# Nanobody changes at the surface of formylmethionine deformylase

The target is formylmethionine deformylase from Coriobacteriales, possibly a single domain of it: MVCDLVKDRAELTKAAQPATAEDSAVAQDVEDTLASLDDASCLAANQIGYPKAIGAYRDNRGRIHVLFNPAITSKMQPFKTQEGCLTKDEPSRVTRYRRIRVSYDALEAGKLVHHEKAFGDWYAEMVQHIVDHIAGAYV

The starting nanobody, numbered sequentially along its chain: QVQLVESGGGLVQAGGSLRLSCAASGFTVSTHYMAWYRQAPGKEREWVAAIGPFGIETKYADSVKGRFTISRDNAKNTVYLQMNSLKPEDTAVYYCYVLINDDYWGQGTQVTVSA

The two are predicted to dock like this:
């Protein structure tokens, strides 16, 4: 279901709770909402009102990938940049890492399956932005 | 190396239109927050418009809302500022901007609006 965006800073800055396979409806809402936003690259569940550790990003073919409980396990090559966000009026000046490894779960046949994957450049930036929202950073 | 090259400035009568271009190299415009600033003689540089990478809506300074439109062409790696209904107070040097470790500014393009 496509959900309204949350712009309330107090809500956006609460750290999310761990997600389980029982949160599949939240994951679907994140996916549906991101799919409905023409220029959106990523979305975290708290941006649609669910304080769960779920986020999604869009790849270069337009496919949406949903990450449960993403955590950065290594990072290198820092750089400074600005980012805009759907749920914040002013841009954020951030330090991002060009290369990261991420531990996460994906929902496969009703179960959370664990993955660890390297992300580079743009995809690394998107996943770091998602992890920031999950941690309650105001970005 | 990051480079920004503005073009499209010129002299135009009040009520006219111009389209500014910012050709970028060394990075991909679609994946970065990009902005236009302007500086009139004797004044501080002021923000005009921005376009962001994470599905951010376009943003505009109040003085240009409804008259200016920021856009990008990812295939050309270029950001545009369409300026309609130009006024003499829009006269300034217009700069394209990005932050990638350092602040990068273009050389600027002069826009002059005559009464």

All structures and binding outcomes described here were predicted by computation, and none was measured.

## CDR2 and CDR3 at the target surface

The first mutant, G52F, changed a CDR2 glycine that made no steady contact with the target. It scored below the starting design, which remained the running best. No reliable binding pose emerged, perhaps because a phenyl ring needed room that the loop could not provide.

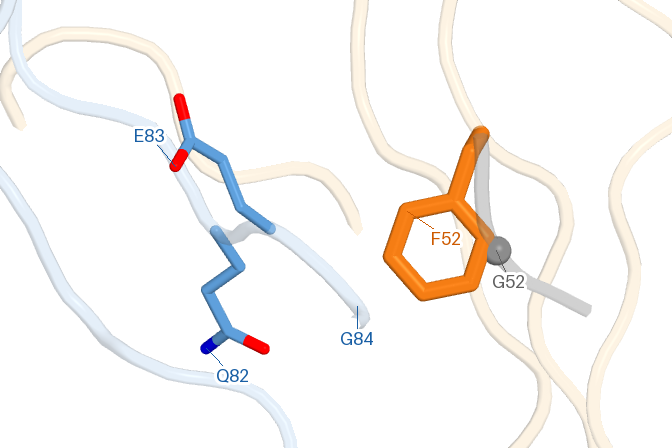
G52F is shown near target Gln82, Glu83 and Gly84, with the old residue in gray, the new side chain in orange and target residues in blue. Dashes in these pictures mark polar contacts in a single prediction; a bond that most other predictions lack is treated as absent in the text.

L99Q changed CDR3 Leu99, which lay against target Lys80, Thr81, Gln82 and Arg93 and made a backbone hydrogen bond to Thr81. The change was computed to be unfavorable and was dropped. The mutant could not be placed with confidence. Polar and charged side chains have nonpolar stems, and leucine's shape may have fitted those of this target strand region better than glutamine's did.

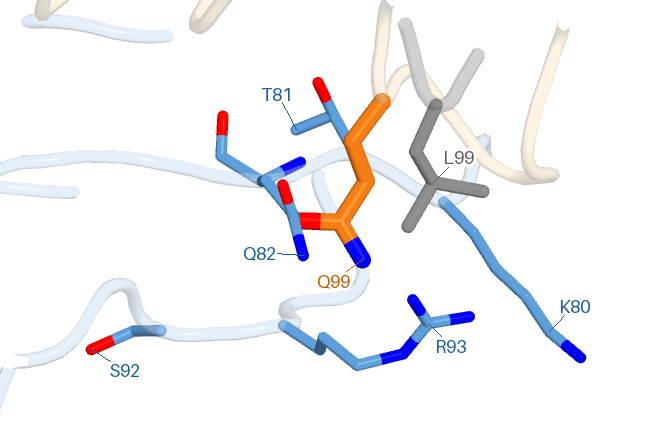
L99Q is laid onto the earlier design's pose, beside target Lys80, Thr81, Gln82 and Arg93.

In G55L, the old CDR2 glycine only grazed target Asp39, Ala40, Ser41 and Leu86. This mutant was expected to be a stronger binder and became the running best. Leu55 rested against target Ser41. In the nanobody framework, Tyr37 gained a hydrogen bond to target Glu90 and Trp47 met target Asp89 and Glu90, although binder Leu99 lost its backbone bond to Thr81. The added side chain probably filled unused space and shifted how the nanobody sat.

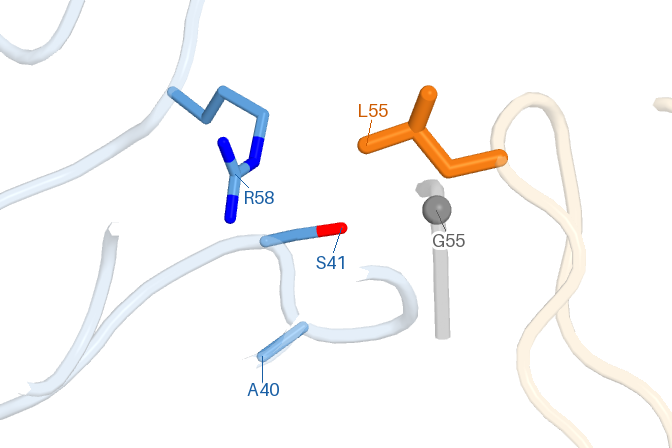
G55L is shown near target Ala40, Ser41 and Arg58, with the old binder laid onto the new pose.

## CDR2 beside the target's loops

G52F/I56V combined two CDR2 changes on the Leu55 design. Gly52 had no lasting target contact, and Ile56 brushed target Asp39. The mutant scored far below the running best, and neither change was kept. With no dependable pose, the effect of shortening residue 56 could not be separated from that of the bulky ring.

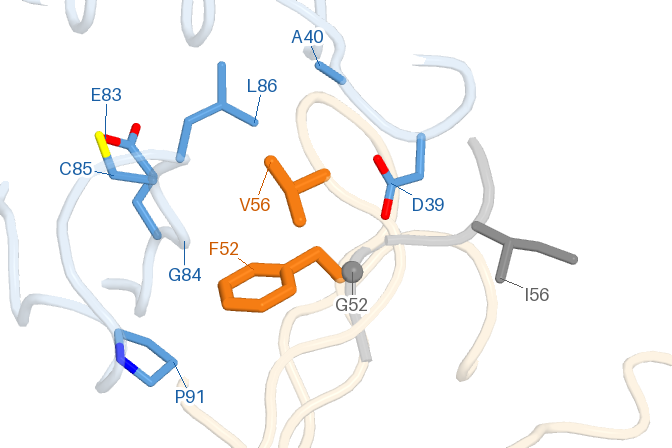
G52F/I56V is laid onto the earlier design's pose, near target Asp39, Ala40, Glu83, Gly84 and Leu86.

G52F was then made alone on the Leu55 design, where Gly52 still had no steady partner. A much weaker binder was expected, so the glycine stayed. Once again the pose was uncertain, showing that this change sufficed for a large predicted loss. A glycine can matter without touching the target, by leaving space or allowing backbone angles that other residues resist.

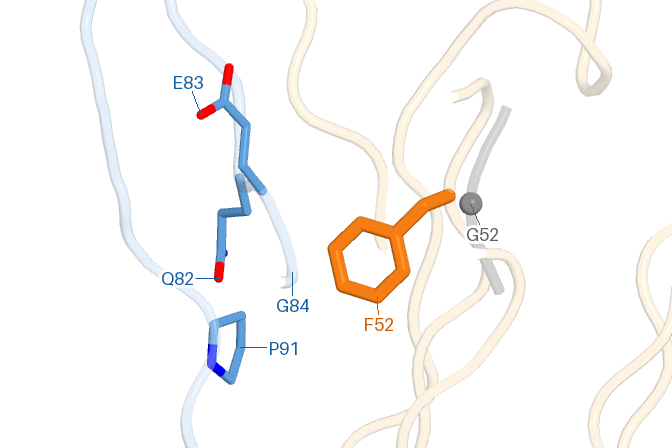
G52F is shown with target Gln82, Glu83, Gly84 and Pro91.

## CDR2 and CDR3 around the target's Gln82 strand

A50P/L99E changed binder Ala50, which touched target Pro91, and binder Leu99, which covered target Lys80, Thr81, Gln82 and Arg93. The pair was computed to be strongly unfavorable and was discarded. No convincing pose was found. Proline removes a backbone hydrogen-bond donor and may have distorted the start of CDR2, while glutamate may have lost leucine's fit despite the positive charges nearby. Either could have been responsible.

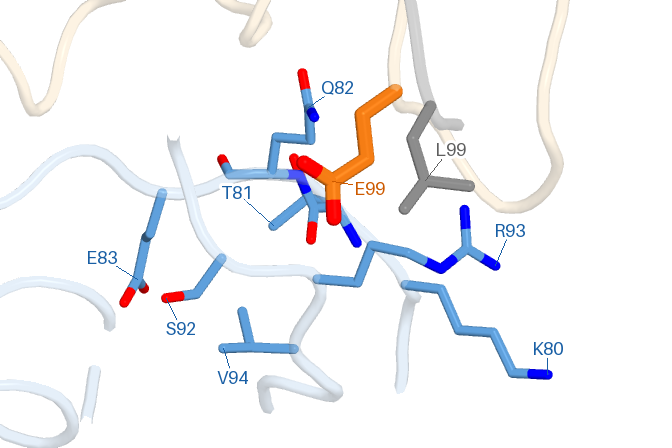
L99E, from A50P/L99E, is laid onto the earlier design's pose beside target Lys80, Thr81, Gln82 and Arg93.

L99I replaced the same leucine, still lying on target Lys80 to Gln82 and Arg93, with its isomer. It scored far below the running best and was set aside, having no reliable pose. Isoleucine matches leucine in size and nonpolar character but branches one carbon closer to the backbone. The site therefore seemed to need a particular shape as well as a hydrophobic group.

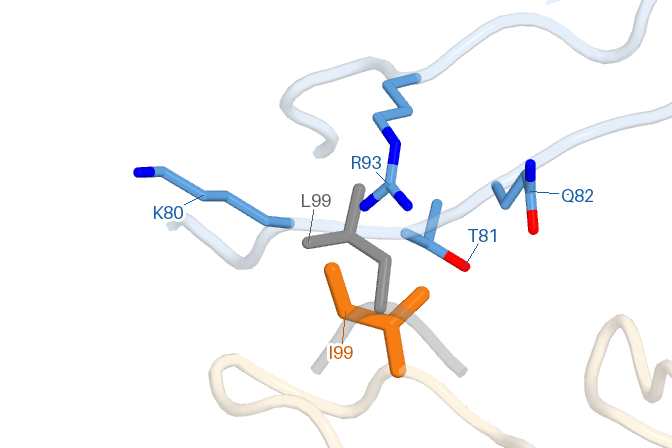
L99I is shown with target Lys80, Thr81, Gln82 and Arg93.

E57V changed a CDR2 glutamate in slight contact with target Asp39, Gly84 and Cys85. The mutant was expected to be a weaker binder, and Glu57 was retained. Val57 did pack against target Asp39, but binder Tyr37 lost its hydrogen bond to target Glu90. A nonpolar group beside a carboxylate may have been poor compensation for that distant loss.

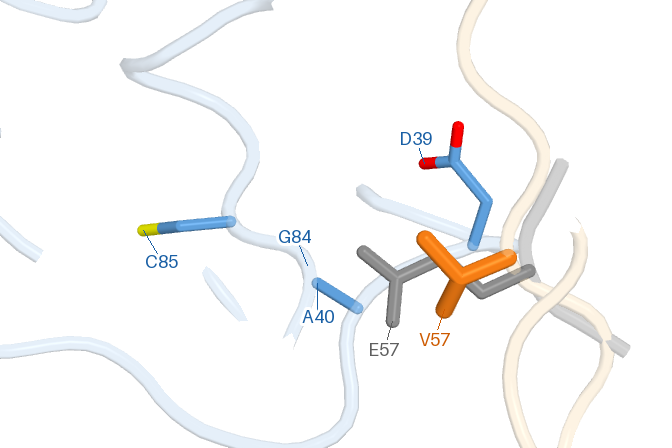
E57V is shown with target Asp39, Ala40, Gly84 and Cys85.

G52F/E57R changed binder Gly52, which lacked a steady contact, along with Glu57, at the fringe of target Asp39, Gly84 and Cys85. Together they were computed to be highly unfavorable, and the running best stood. The model gave no trustworthy pose. Arginine could in principle pair with target Asp39, but G52F alone had already caused a large drop, so little could be learned about it.

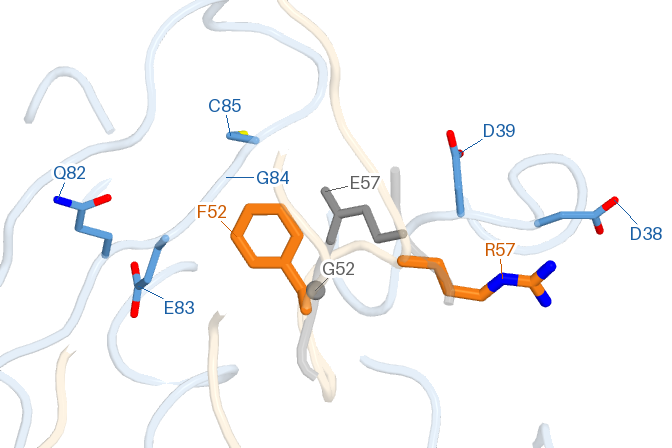
G52F/E57R is shown near target Asp38, Asp39, Gln82, Glu83, Gly84 and Cys85.

In E57M/L99N, the old binder glutamate skimmed target Asp39, Gly84 and Cys85, and the old leucine lay on target Lys80 to Gln82 and Arg93. This mutant scored far below the running best and was not carried forward. Its placement was uncertain. Asparagine resembles leucine in outline but is smaller and polar, so lost packing was plausible, although the methionine may also have contributed.

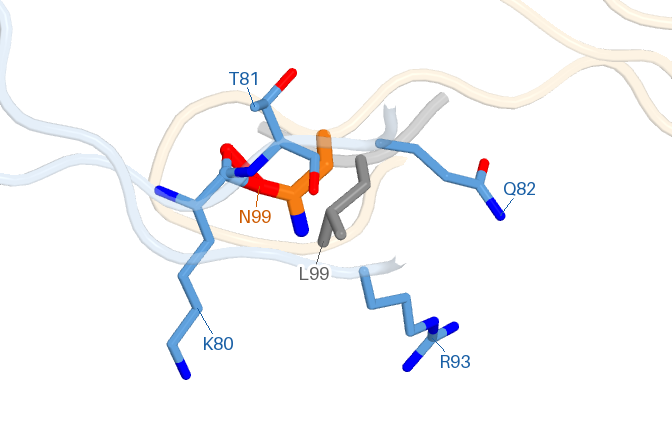
L99N, from E57M/L99N, is shown with target Lys80, Thr81, Gln82 and Arg93.

L55A/Y97R changed binder Leu55, which rested on target Ser41, and CDR3 Tyr97, which touched target Gln82 and hydrogen-bonded to Arg93. The result was expected to be a far weaker binder, and both changes were dropped. No pose was well supported. Alanine removed most of the bulk at position 55, and arginine at 97 would have faced another positive charge in target Arg93. Their separate costs were unknown.

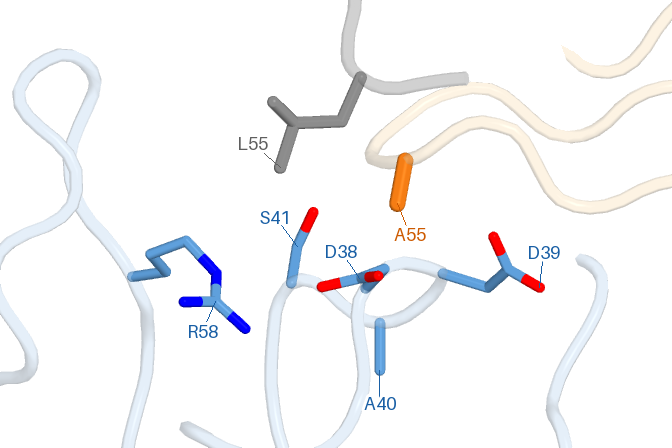
L55A, from L55A/Y97R, is shown near target Asp39, Ala40, Ser41 and Arg58.

I100T changed a CDR3 isoleucine that made only glancing contact with target Lys80. It was computed to be very unfavorable, so Ile100 stayed. The mutant had no dependable pose, and so small a contact did not explain so large a loss. The isoleucine may instead have supported the shape of its own loop.

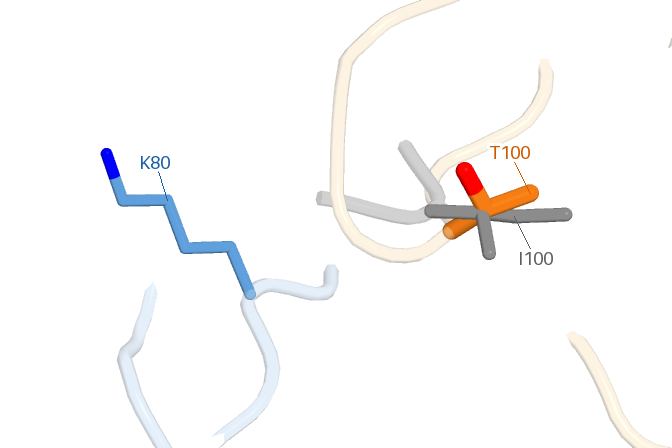
I100T is laid onto the earlier design's pose, beside target Lys80.

## CDR1 and the target's Gln82 to Gly84 segment

Y33V changed CDR1 Tyr33, which lay along target Gln82, Glu83 and Gly84 and hydrogen-bonded to the Gly84 backbone. The mutant scored far above the running best and took its place, carrying Val33 and Leu55 forward. Val33 still touched target Gln82 and Glu83 and now met Pro91. The Gly84 bond was gone, as was one from binder Lys59 to the backbone of target Lys88. A compact nonpolar side chain probably let the surfaces settle together more comfortably, outweighing the lost hydrogen bonds.

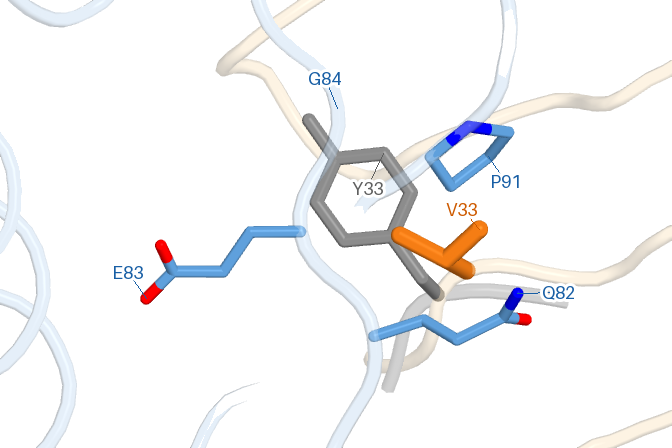
Y33V is shown with target Gln82, Glu83, Gly84 and Pro91.

## CDR3 at target Arg93 and Lys80

D103R reversed the charge of CDR3 Asp103, which formed a salt bridge with target Arg93. A much weaker binder was expected, and the aspartate was kept. The complex could not be modelled confidently. Turning an attraction into a repulsion between two arginines was the likely cause.

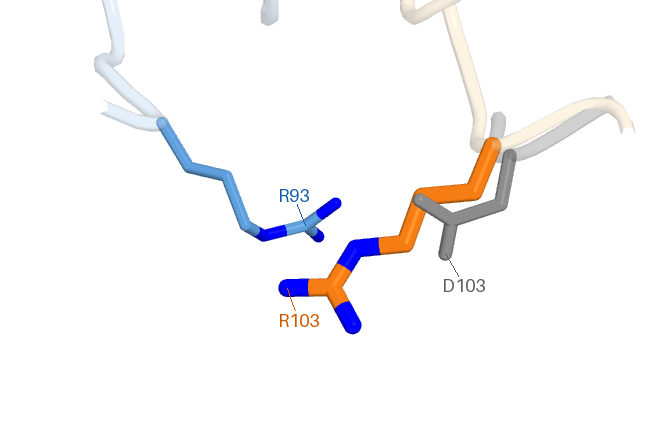
D103R is laid onto the earlier design's pose, beside target Arg93.

N101G changed CDR3 Asn101, which touched target Phe79 and hydrogen-bonded to the Lys80 backbone through both its own backbone and its side chain. This mutant scored below the running best and was left behind. Gly101 preserved the bond between backbones, but the side-chain bond and the Phe79 contact disappeared, and binder Ile56 lost contact with target Leu86. The asparagine probably helped fasten CDR3 to the edge of the target strand.

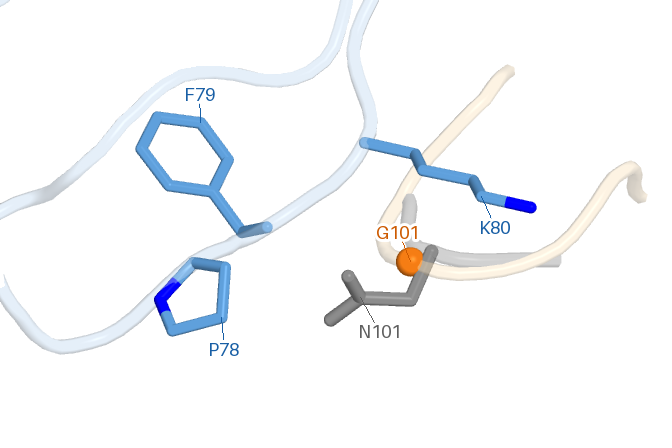
N101G is shown with target Pro78, Phe79 and Lys80.

## CDR2 between target Ser41 and the Trp122 helix

F54I/L55I changed neighboring CDR2 residues. Phe54 lay on target Trp122 and made a backbone hydrogen bond to Ser41, while Leu55 touched target Ser41 and Gly84. The pair was computed to be favorable and became the running best.

Ile54 packed against target Trp122, Glu125 and Met126. Ile55 took over the backbone hydrogen bonding to Ser41 and reached target Cys42, Glu83 and His129. Elsewhere, binder Thr31 gained contact with Trp122, binder Ile56 met Asp39, and binder Tyr37 bonded to Gln82, while binder Lys59 lost a bond to the Cys85 backbone. The branched side chains may have seated the loop more snugly against the helix, but neither was tested alone.

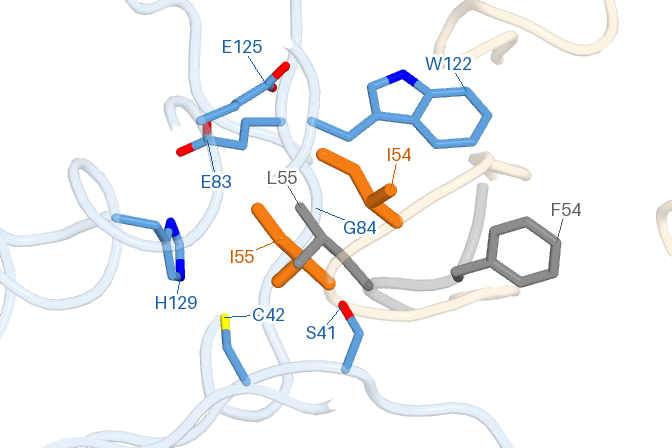
F54I/L55I is shown with target Ser41, Cys42, Glu83, Trp122, Glu125 and His129.

## The whole interface

The best design overall carried Y33V/F54I/G55I relative to the start. It scored far above the starting nanobody, and its interface was predicted with confidence.

Its sequence was: QVQLVESGGGLVQAGGSLRLSCAASGFTVSTHVMAWYRQAPGKEREWVAAIGPIIIETKYADSVKGRFTISRDNAKNTVYLQMNSLKPEDTAVYYCYVLINDDYWGQGTQVTVSA

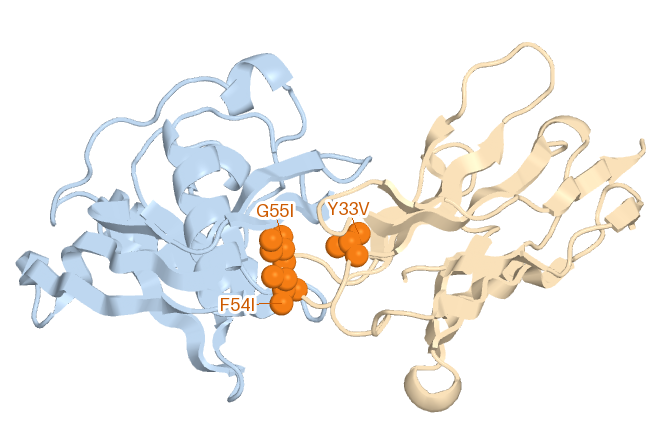
The final complex is shown with the target in pale blue, the binder in pale orange and the side chains that differ from the start as orange spheres.

The predictions favored nonpolar CDR2 side chains between target Ser41 and the helix bearing Trp122, Met126 and His129. Isoleucines at binder positions 54 and 55 served best, as a pair, with the backbone of 55 bonding to Ser41. At binder position 33, facing target Gln82 and Pro91, compact valine was much preferred to tyrosine.

Along the target's strands, the models favored leucine at binder position 99, asparagine at 101 for the Lys80 backbone, and aspartate at 103 for Arg93. Binder Tyr97 also bonded to Arg93, while Tyr37, Trp47 and Lys59 engaged the target loop around Asp89 and Glu90, though their individual importance was not tested.

The changes to avoid, by these predictions, were a bulky ring in place of binder Gly52, polar residues or even isoleucine at 99, a positive charge facing target Arg93, and glycine at 101. Binder Glu57 and Ile100 were also better kept than changed to valine and threonine, however slight their target contacts had looked.